# Side-chain replacements in a minibinder against an IS200-like transposase

The target is a transposase IS200-like domain-containing protein from Bacillaceae, or possibly one domain of it: MVRTPRNWSPGTTYHVTARGNRKQDLFHDDEDRKKYLMYLQETKDKYPFTIHAYCLMSNHIHLLIETHDVPLEKIIRTLHTRYAVYFNKKYDYVGHVFQGRYGSTKIDTPSYFIKVSRYIHHNPVEAKLTLHPETYPWSSYPFYIHSIDNPLLSKERTLNYFPTPQISRYKEYVEKEPQTEGLNTTTIKK

The starting design is a 64-residue minibinder: DYEKDFKRFKELVEKHPDLQGKPVGFMAYLVLKKLEKLRKKGKKPSEKDRKNMRNYIKYLEEKE

Folding the sequences together gives this model.
């Protein structure tokens, strides 16, 4: 399969999306989600990059990633190849786990960064998996709200956009009624 | 004292394998594995790594 070149630059932040093949979920159980997070940690140990937010839905994922010296494509390929091997072995599947290439949108303003952060963390509510985003266990949001560190996550950039008390202000922002304004969804293919 | 904290942290994580099925408990396990890898390589943990460990010690002790 021929891949379209991506517009990559060192030190750039992206909203990354990936979906499973239309006939199957990416995660059948929470063990699968734990494996994805374990491979994310191992990839982070191998390449310098920063995760500002993540959400592991059943049939797709969202990541808010800041890259440095290693291109986004290499990071995602390393992570998703390891996950696909695990998934296919566990479920005795063959072929592609992920549908096509991952989606990515470059984040070039503070306003857009915090909108994507909100979108990622509110997604389980939009999908009707939970009433309150802090109760969805497989996103980065509970770690923001409960003020406990996560080895995968860097919270400082996100929270520094909000005045003191930063966590409460961020919570108010995420949990306001969802809006479609200003989110560049044309590059997040579904 | 990092050495004392690490020993206590490892004990707490190993004492509570049931919590590894929950997101916060699983993150504590990942912190432990990162620290173990650093120690095998003779590398010092960052201040963020040490803070994560101390926070998870507090969290896990509250579960006792």
């Amino acid at each position: 399969m021929v891949r379209t070149p991506r517009n990559w630059s060192p030190g750039t932040t992206y909203h990354v999306t990936a979906r499973g093949n239309r006939k199957q979920d990416l995660f059948h159980d929470d063990e699968d989600r734990k494996k994805y997070l374990m491979y994310l940690q191992e990839t982070k140990d191998k390449y310098p990059f920063t995760i500002h937010a993540y959400c592991l839905m059943s049939n797709h994922i969202h990541l808010l990633i800041e890259t440095h010296d290693v291109p986004l494509e290499k990071i995602i390929r390393t992570l998703h190849t390891r996950y696909a091997v695990y998934f296919n072995k566990k479920y005795d599947y063959v072929g592609h786990v992920f549908q096509g290439r991952y989606g990515s949108t470059k984040i070039d303003t503070p306003s857009y960064f915090i909108k994507v952060s909100r979108y990622i963390h509110h997604n389980p509510v939009e999908a009707k998996l939970t009433l309150h985003p802090e109760t969805y266990p497989w996103s980065s949001y509970p770690f923001y709200i409960h003020s406990i560190d996560n080895p995968l996550l860097s919270k400082e950039r996100t929270l520094n956009y909000f005045p003191t008390p930063q966590i409460s202000r961020y919570k108010e922002y995420v949990e306001k009624e969802p809006q479609t304004e200003g989110l560049n969804t044309t590059t997040i293919k579904k | 004292d990092y050495e004392k904290d690490f020993k206590r942290f490892k004990e707490l994580v190993e004492k509570h394998p049931d919590l590894q099925g929950k997101p916060v408990g699983f993150m504590a396990y990942l912190v432990l594995k990162k620290l173990e890898k650093l120690r095998k390589k003779g590398k010092k943990p960052s201040e963020k790594d040490r803070k994560n460990m101390r926070n998870y010690i507090k969290y896990l002790e509250e579960k006792e």

The target site combines helical residues, including Lys34, Met38, Asp45 and Phe143, with loops carrying Pro137, Trp138 and Ile148 through Leu153. The binder faces it mainly with helices 3 and 4. All structures and outcomes here are computed, and none is confirmed by experiment. Replacements are always in the binder.

## Trial 1

Met27 in helix 3 lies against target Phe143, Asn150, Pro151 and Leu152. Tyr56 in helix 4 touches target Ile148 and hydrogen-bonds to the Asp149 backbone. Would Met27→Glu/Tyr56→Leu tighten or loosen the starting design's grip?

Prediction: Loosen it greatly. The variant has no reliable bound arrangement. Burying a charge or losing the tyrosine's contacts could each be responsible.

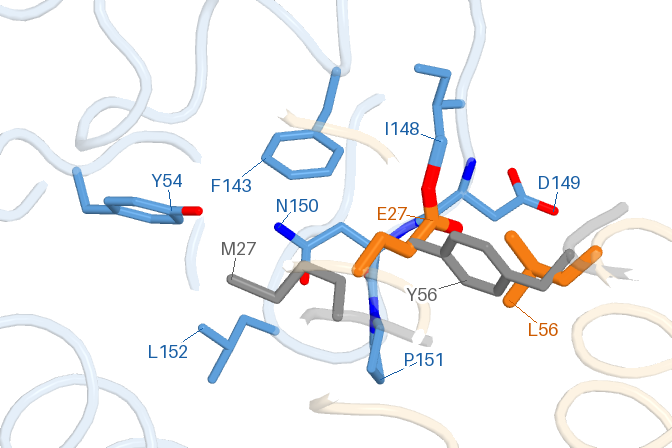
Met27→Glu/Tyr56→Leu, with old side chains gray, new ones orange and target residues, including Phe143, Ile148 and Pro151, blue. The close-ups each come from a single predicted structure, whose polar contacts are dashed; the text follows the consensus of the predictions, so the two can differ.

## Trial 2

In helix 4, Lys48 has no lasting target contact, while Tyr59 rests on target Ile148. Is Lys48→Glu/Tyr59→Met harmful or helpful?

Prediction: Neither, apparently. Glu48 finds no partner and Met59 still meets Ile148, although binder Tyr56 no longer does. Position 59 seems not to need a ring.

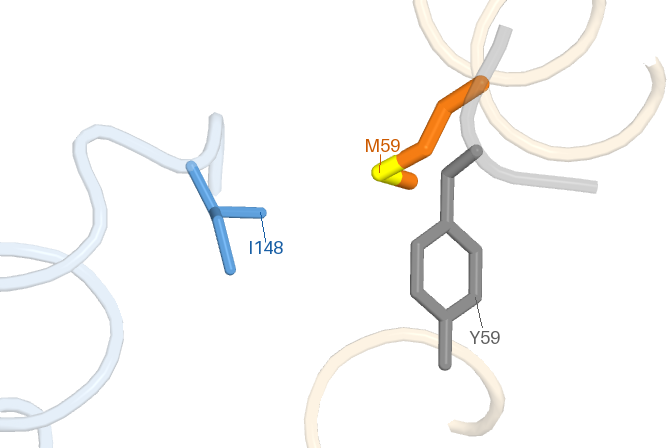
Tyr59→Met beside target Ile148.

## Trial 3

Gln20 in helix 2 grazes target Lys34, and Lys51 in helix 4 grazes target Asp149. Does the Gln20→Ala/Lys51→Asp variant lose affinity?

Prediction: No, affinity is preserved. The Ala20 backbone hydrogen-bonds to target Lys34, Asp51 makes no lasting contact, and binder Lys37 gains a salt bridge to target Glu42. Competition from water may limit the value of these polar contacts.

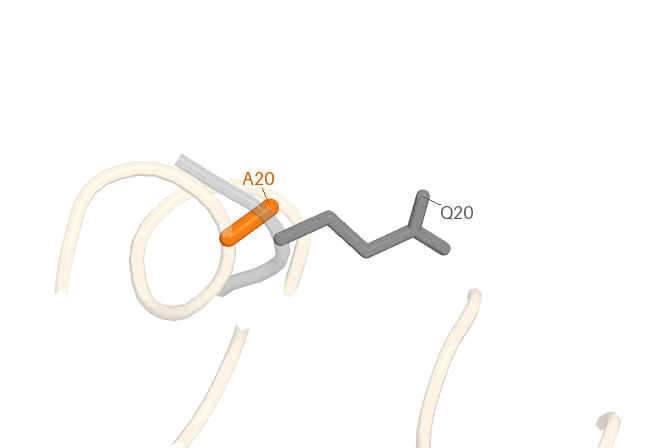
Gln20→Ala, with no target residue near enough to draw.

## Trial 4

Pro23 in helix 3 sits against target Pro137 and Trp138. Can the Pro23→Met variant out-bind the best design so far?

Prediction: No, it ties. Met23 keeps both partners and reaches target Phe143, but the cost of ordering a flexible side chain may cancel the benefit.

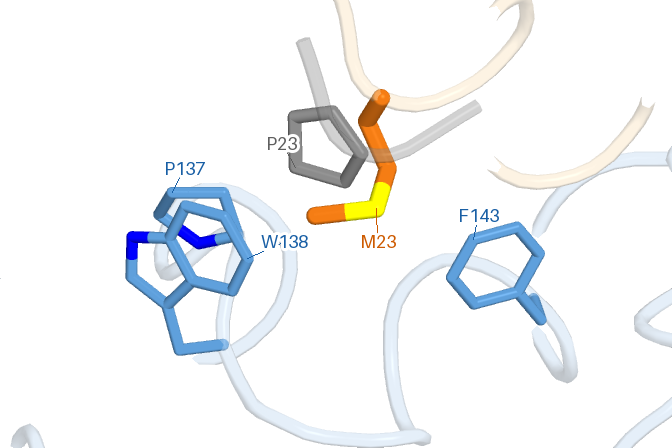
Pro23→Met with target Pro137, Trp138 and Phe143.

## Trial 5

Val24 in helix 3 contacts target Phe143 and Ile148. Does Val24→Trp make the design less effective at binding?

Prediction: No, it is about equally effective. Trp24 only brushes target Phe143 and His146, suggesting that a snug fit here is dispensable.

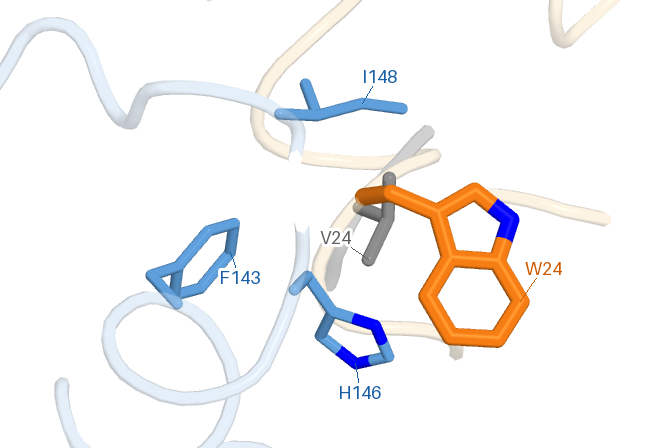
Val24→Trp with target Phe143, His146 and Ile148.

## Trial 6

The best design so far is still the original, with Met27 among target Phe143, Asn150, Pro151 and Leu152. Would Met27→Glu alone tighten or loosen the grip?

Prediction: Loosen it greatly. Again no dependable placement emerges, so this replacement suffices for a loss like that in Trial 1. A carboxylate probably gives up water in this largely nonpolar patch and gets little in return.

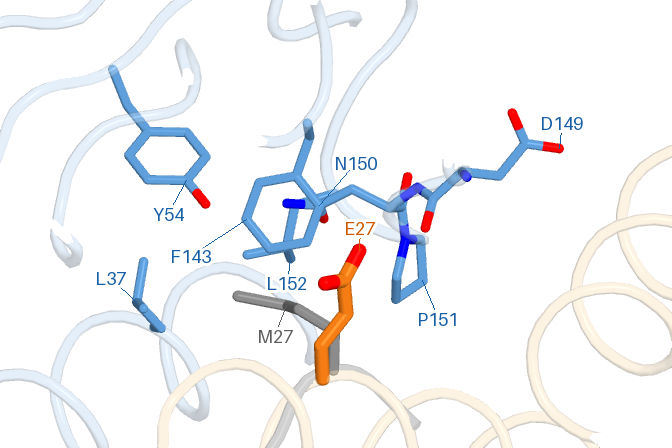
Met27→Glu laid onto the earlier design's pose, near target Phe143, Pro151 and Leu152.

## Trial 7

Gly21 in helix 2 lightly touches target Lys34 and Trp138, and binder Lys48 has no regular partner. Is Gly21→Ala/Lys48→Arg harmful or helpful?

Prediction: Helpful, apparently, and both are carried forward. Ala21 keeps the same faint contacts, while Arg48 hydrogen-bonds to the backbone of target Leu153. Either that bond or alanine's preference for helices could contribute.

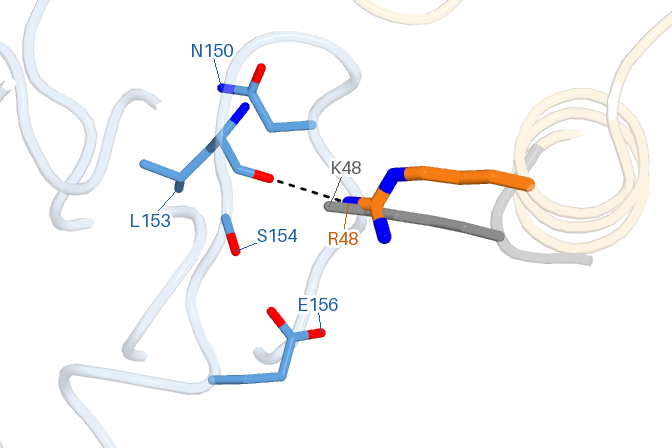
Lys48→Arg with target Asn150, Leu153, Ser154 and Glu156.

## Trial 8

Binder Arg48 now reaches the backbone of target Leu153. Does the Arg48→Lys variant, which retains Ala21, lose affinity?

Prediction: No, affinity is preserved. Lys48 lacks the hydrogen bond and lies near the like charge of target Lys44. The tie points to Ala21 as the likelier source of the preceding gain, perhaps through helix stability, since its contacts offer no explanation. Arg48 stays.

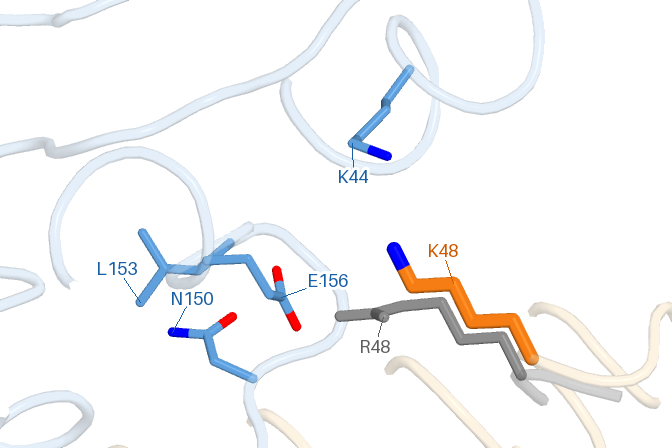
Arg48→Lys with target Lys44, Asn150, Leu153 and Glu156.

## Trial 9

Leu30 in helix 3 leans on target Met38. Can the Leu30→Val variant out-bind the best design so far?

Prediction: No, it ties, and Leu30 stays. Val30 touches target Met38 and Gln41, and binder Tyr29 also meets Met38. A smaller aliphatic side chain appears adequate.

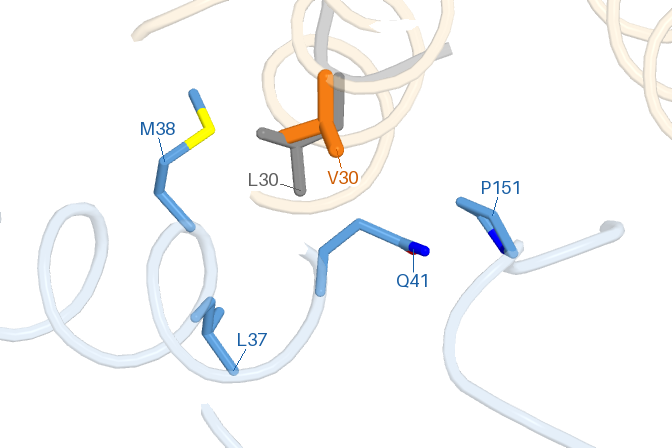
Leu30→Val with target Leu37, Met38, Gln41 and Pro151.

## Trial 10

Binder Tyr56 now rests against target Asp149 and hydrogen-bonds to its backbone. Does Tyr56→Phe make the design less effective at binding?

Prediction: No, more effective, and Phe56 is kept. The hydrogen bond disappears, and the ring contacts target Ile148 and Asp149. The hydroxyl may have cost more to remove from water than its bond repaid.

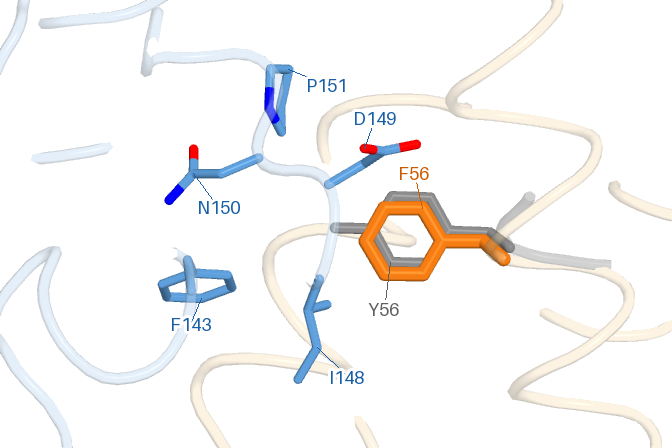
Tyr56→Phe with target Phe143 and Ile148 through Pro151.

## Trial 11

Binder Leu30 still lies against target Met38. Would Leu30→Gln tighten or loosen the grip?

Prediction: Loosen it sharply. The binder can no longer be placed with certainty. Since valine is tolerated and glutamine is close to leucine in size, polarity is the likely problem.

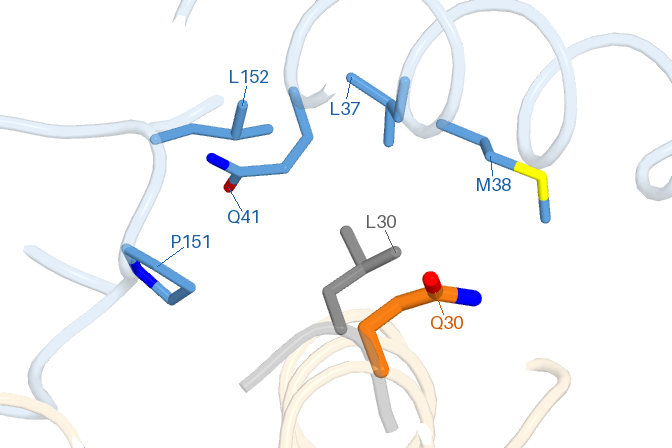
Leu30→Gln near target Leu37, Met38, Gln41 and Pro151.

## Trial 12

Asn52 in helix 4 contacts target Asp149. Is Asn52→Leu harmful or helpful?

Prediction: Very helpful, apparently, and Leu52 is adopted. It spans target Asp149 and Pro151. Binder Lys34 now meets target Asp45 and binder Arg48 hydrogen-bonds to the Pro151 backbone, while binder Phe56 leaves target Ile148. Covering the proline ring with a nonpolar side chain plausibly drives the gain.

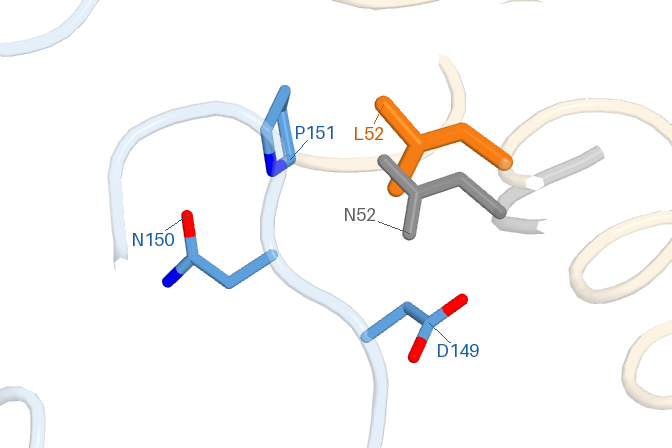
Asn52→Leu with target Asp149, Asn150 and Pro151.

## Trial 13

In helix 3, Phe26 rests on target Lys34 and Leu30 on target Met38. Does the Phe26→Met/Leu30→Phe variant lose affinity?

Prediction: Yes, much affinity is lost. Both positions keep their partners and add target Leu37, and Phe30 also reaches target Gln41, so the contacts do not explain the drop. Crowding at 30 or loss of the ring at 26 might, but neither is tested alone.

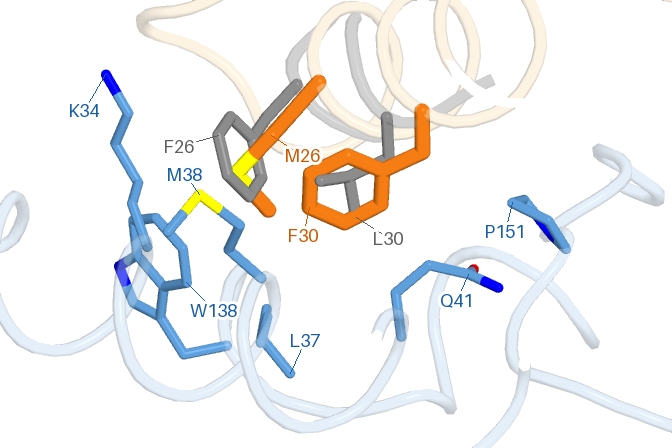
Phe26→Met/Leu30→Phe near target Lys34, Leu37, Met38 and Gln41.

## Trial 14

Asn55 in helix 4 touches and hydrogen-bonds to target Asp149. Can the Asn55→Lys variant out-bind the best design so far?

Prediction: No, it falls short. Lys55 forms a salt bridge with Asp149, but binder Phe56 loses contact with that residue, and binder Arg48 approaches the positive target Lys44. The longer side chain may unsettle its neighbours enough to outweigh the charge pairing.

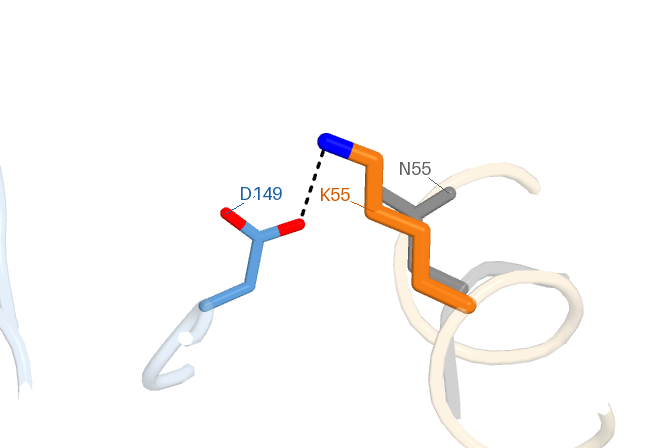
Asn55→Lys beside target Asp149.

## Trial 15

Asp49 in helix 4 makes no sustained contact with the target. Does Asp49→Glu make the design less effective at binding?

Prediction: No, it is about equally effective, and Asp49 stays. Glu49 is also unpartnered and carries the same charge, so the interface presumably changes little.

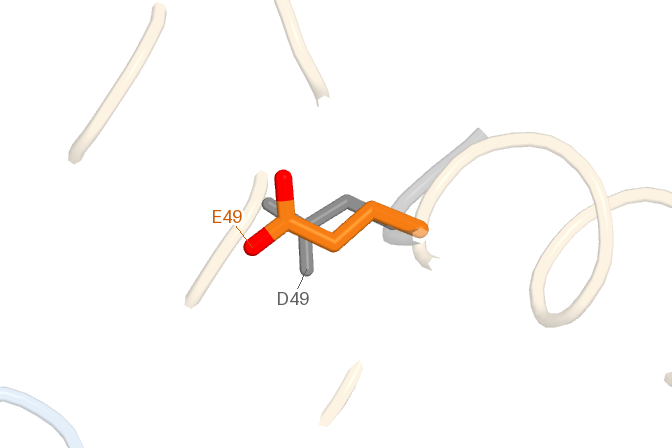
Asp49→Glu, with no target residue close enough to show.

## Trial 16

Binder Phe26 contacts target Lys34, and binder Met27 contacts target Phe143, Asn150, Pro151 and Leu152. Would Phe26→Trp/Met27→Asn tighten or loosen the grip?

Prediction: Loosen it greatly. Trp26 touches target Lys34, Leu37 and Met38 and hydrogen-bonds to that lysine's backbone, while binder Arg48 bonds to the backbone of target Asn150. Asn27, however, retains only Pro151. Losing methionine's nonpolar packing would fit Trial 6, though tryptophan's bulk may also contribute.

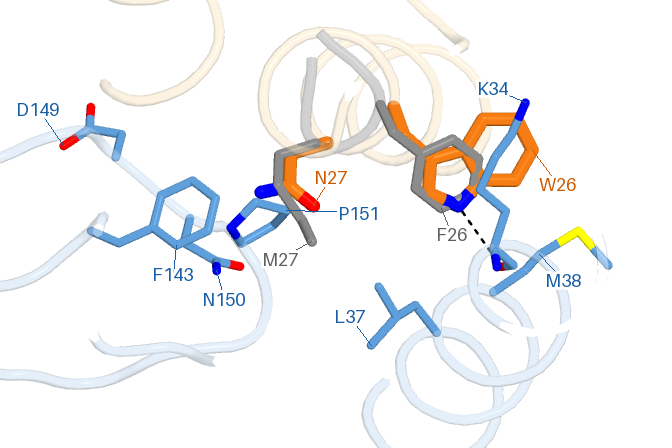
Phe26→Trp/Met27→Asn near target Lys34, Met38, Phe143 and Pro151.

## What this target wants from a binder

The best design overall carries Gly21→Ala/Lys48→Arg/Asn52→Leu/Tyr56→Phe and is predicted to bind far better than the start, with a confidently modelled interface: DYEKDFKRFKELVEKHPDLQAKPVGFMAYLVLKKLEKLRKKGKKPSERDRKLMRNFIKYLEEKE

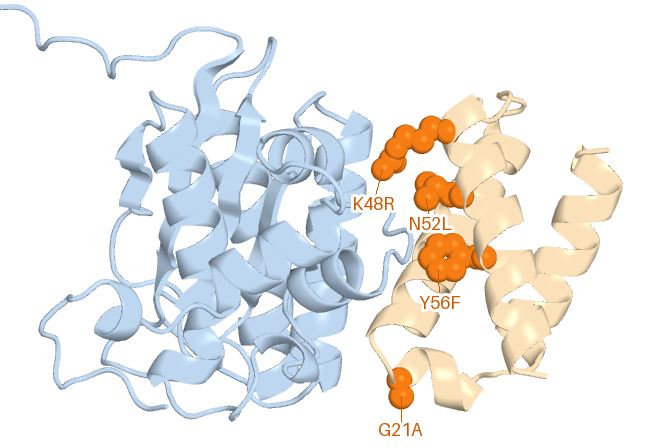
The final complex, with the target pale blue, the binder pale orange and side chains that differ from the start as orange spheres.

The predictions favor a nonpolar face across binder helices 3 and 4. It has methionine at 27 against target Phe143, Pro151 and Leu152, leucine or valine at 30 against target Met38, leucine at 52 over target Pro151, and phenylalanine at 56 beside target Asp149. Around this face, they favor asparagine over lysine at binder position 55 and probably alanine at 21. Phenylalanine is the cautious choice at 26, where no replacement is tested alone. Binder positions 20, 23, 24, 48, 49, 51 and 59 tolerate the alternatives tried.

The predictions argue against glutamate at 27, glutamine at 30, and the pairs Phe26→Met/Leu30→Phe and Phe26→Trp/Met27→Asn. Extra contacts and salt bridges do not reliably raise predicted affinity, so they should not come at the expense of the nonpolar fit.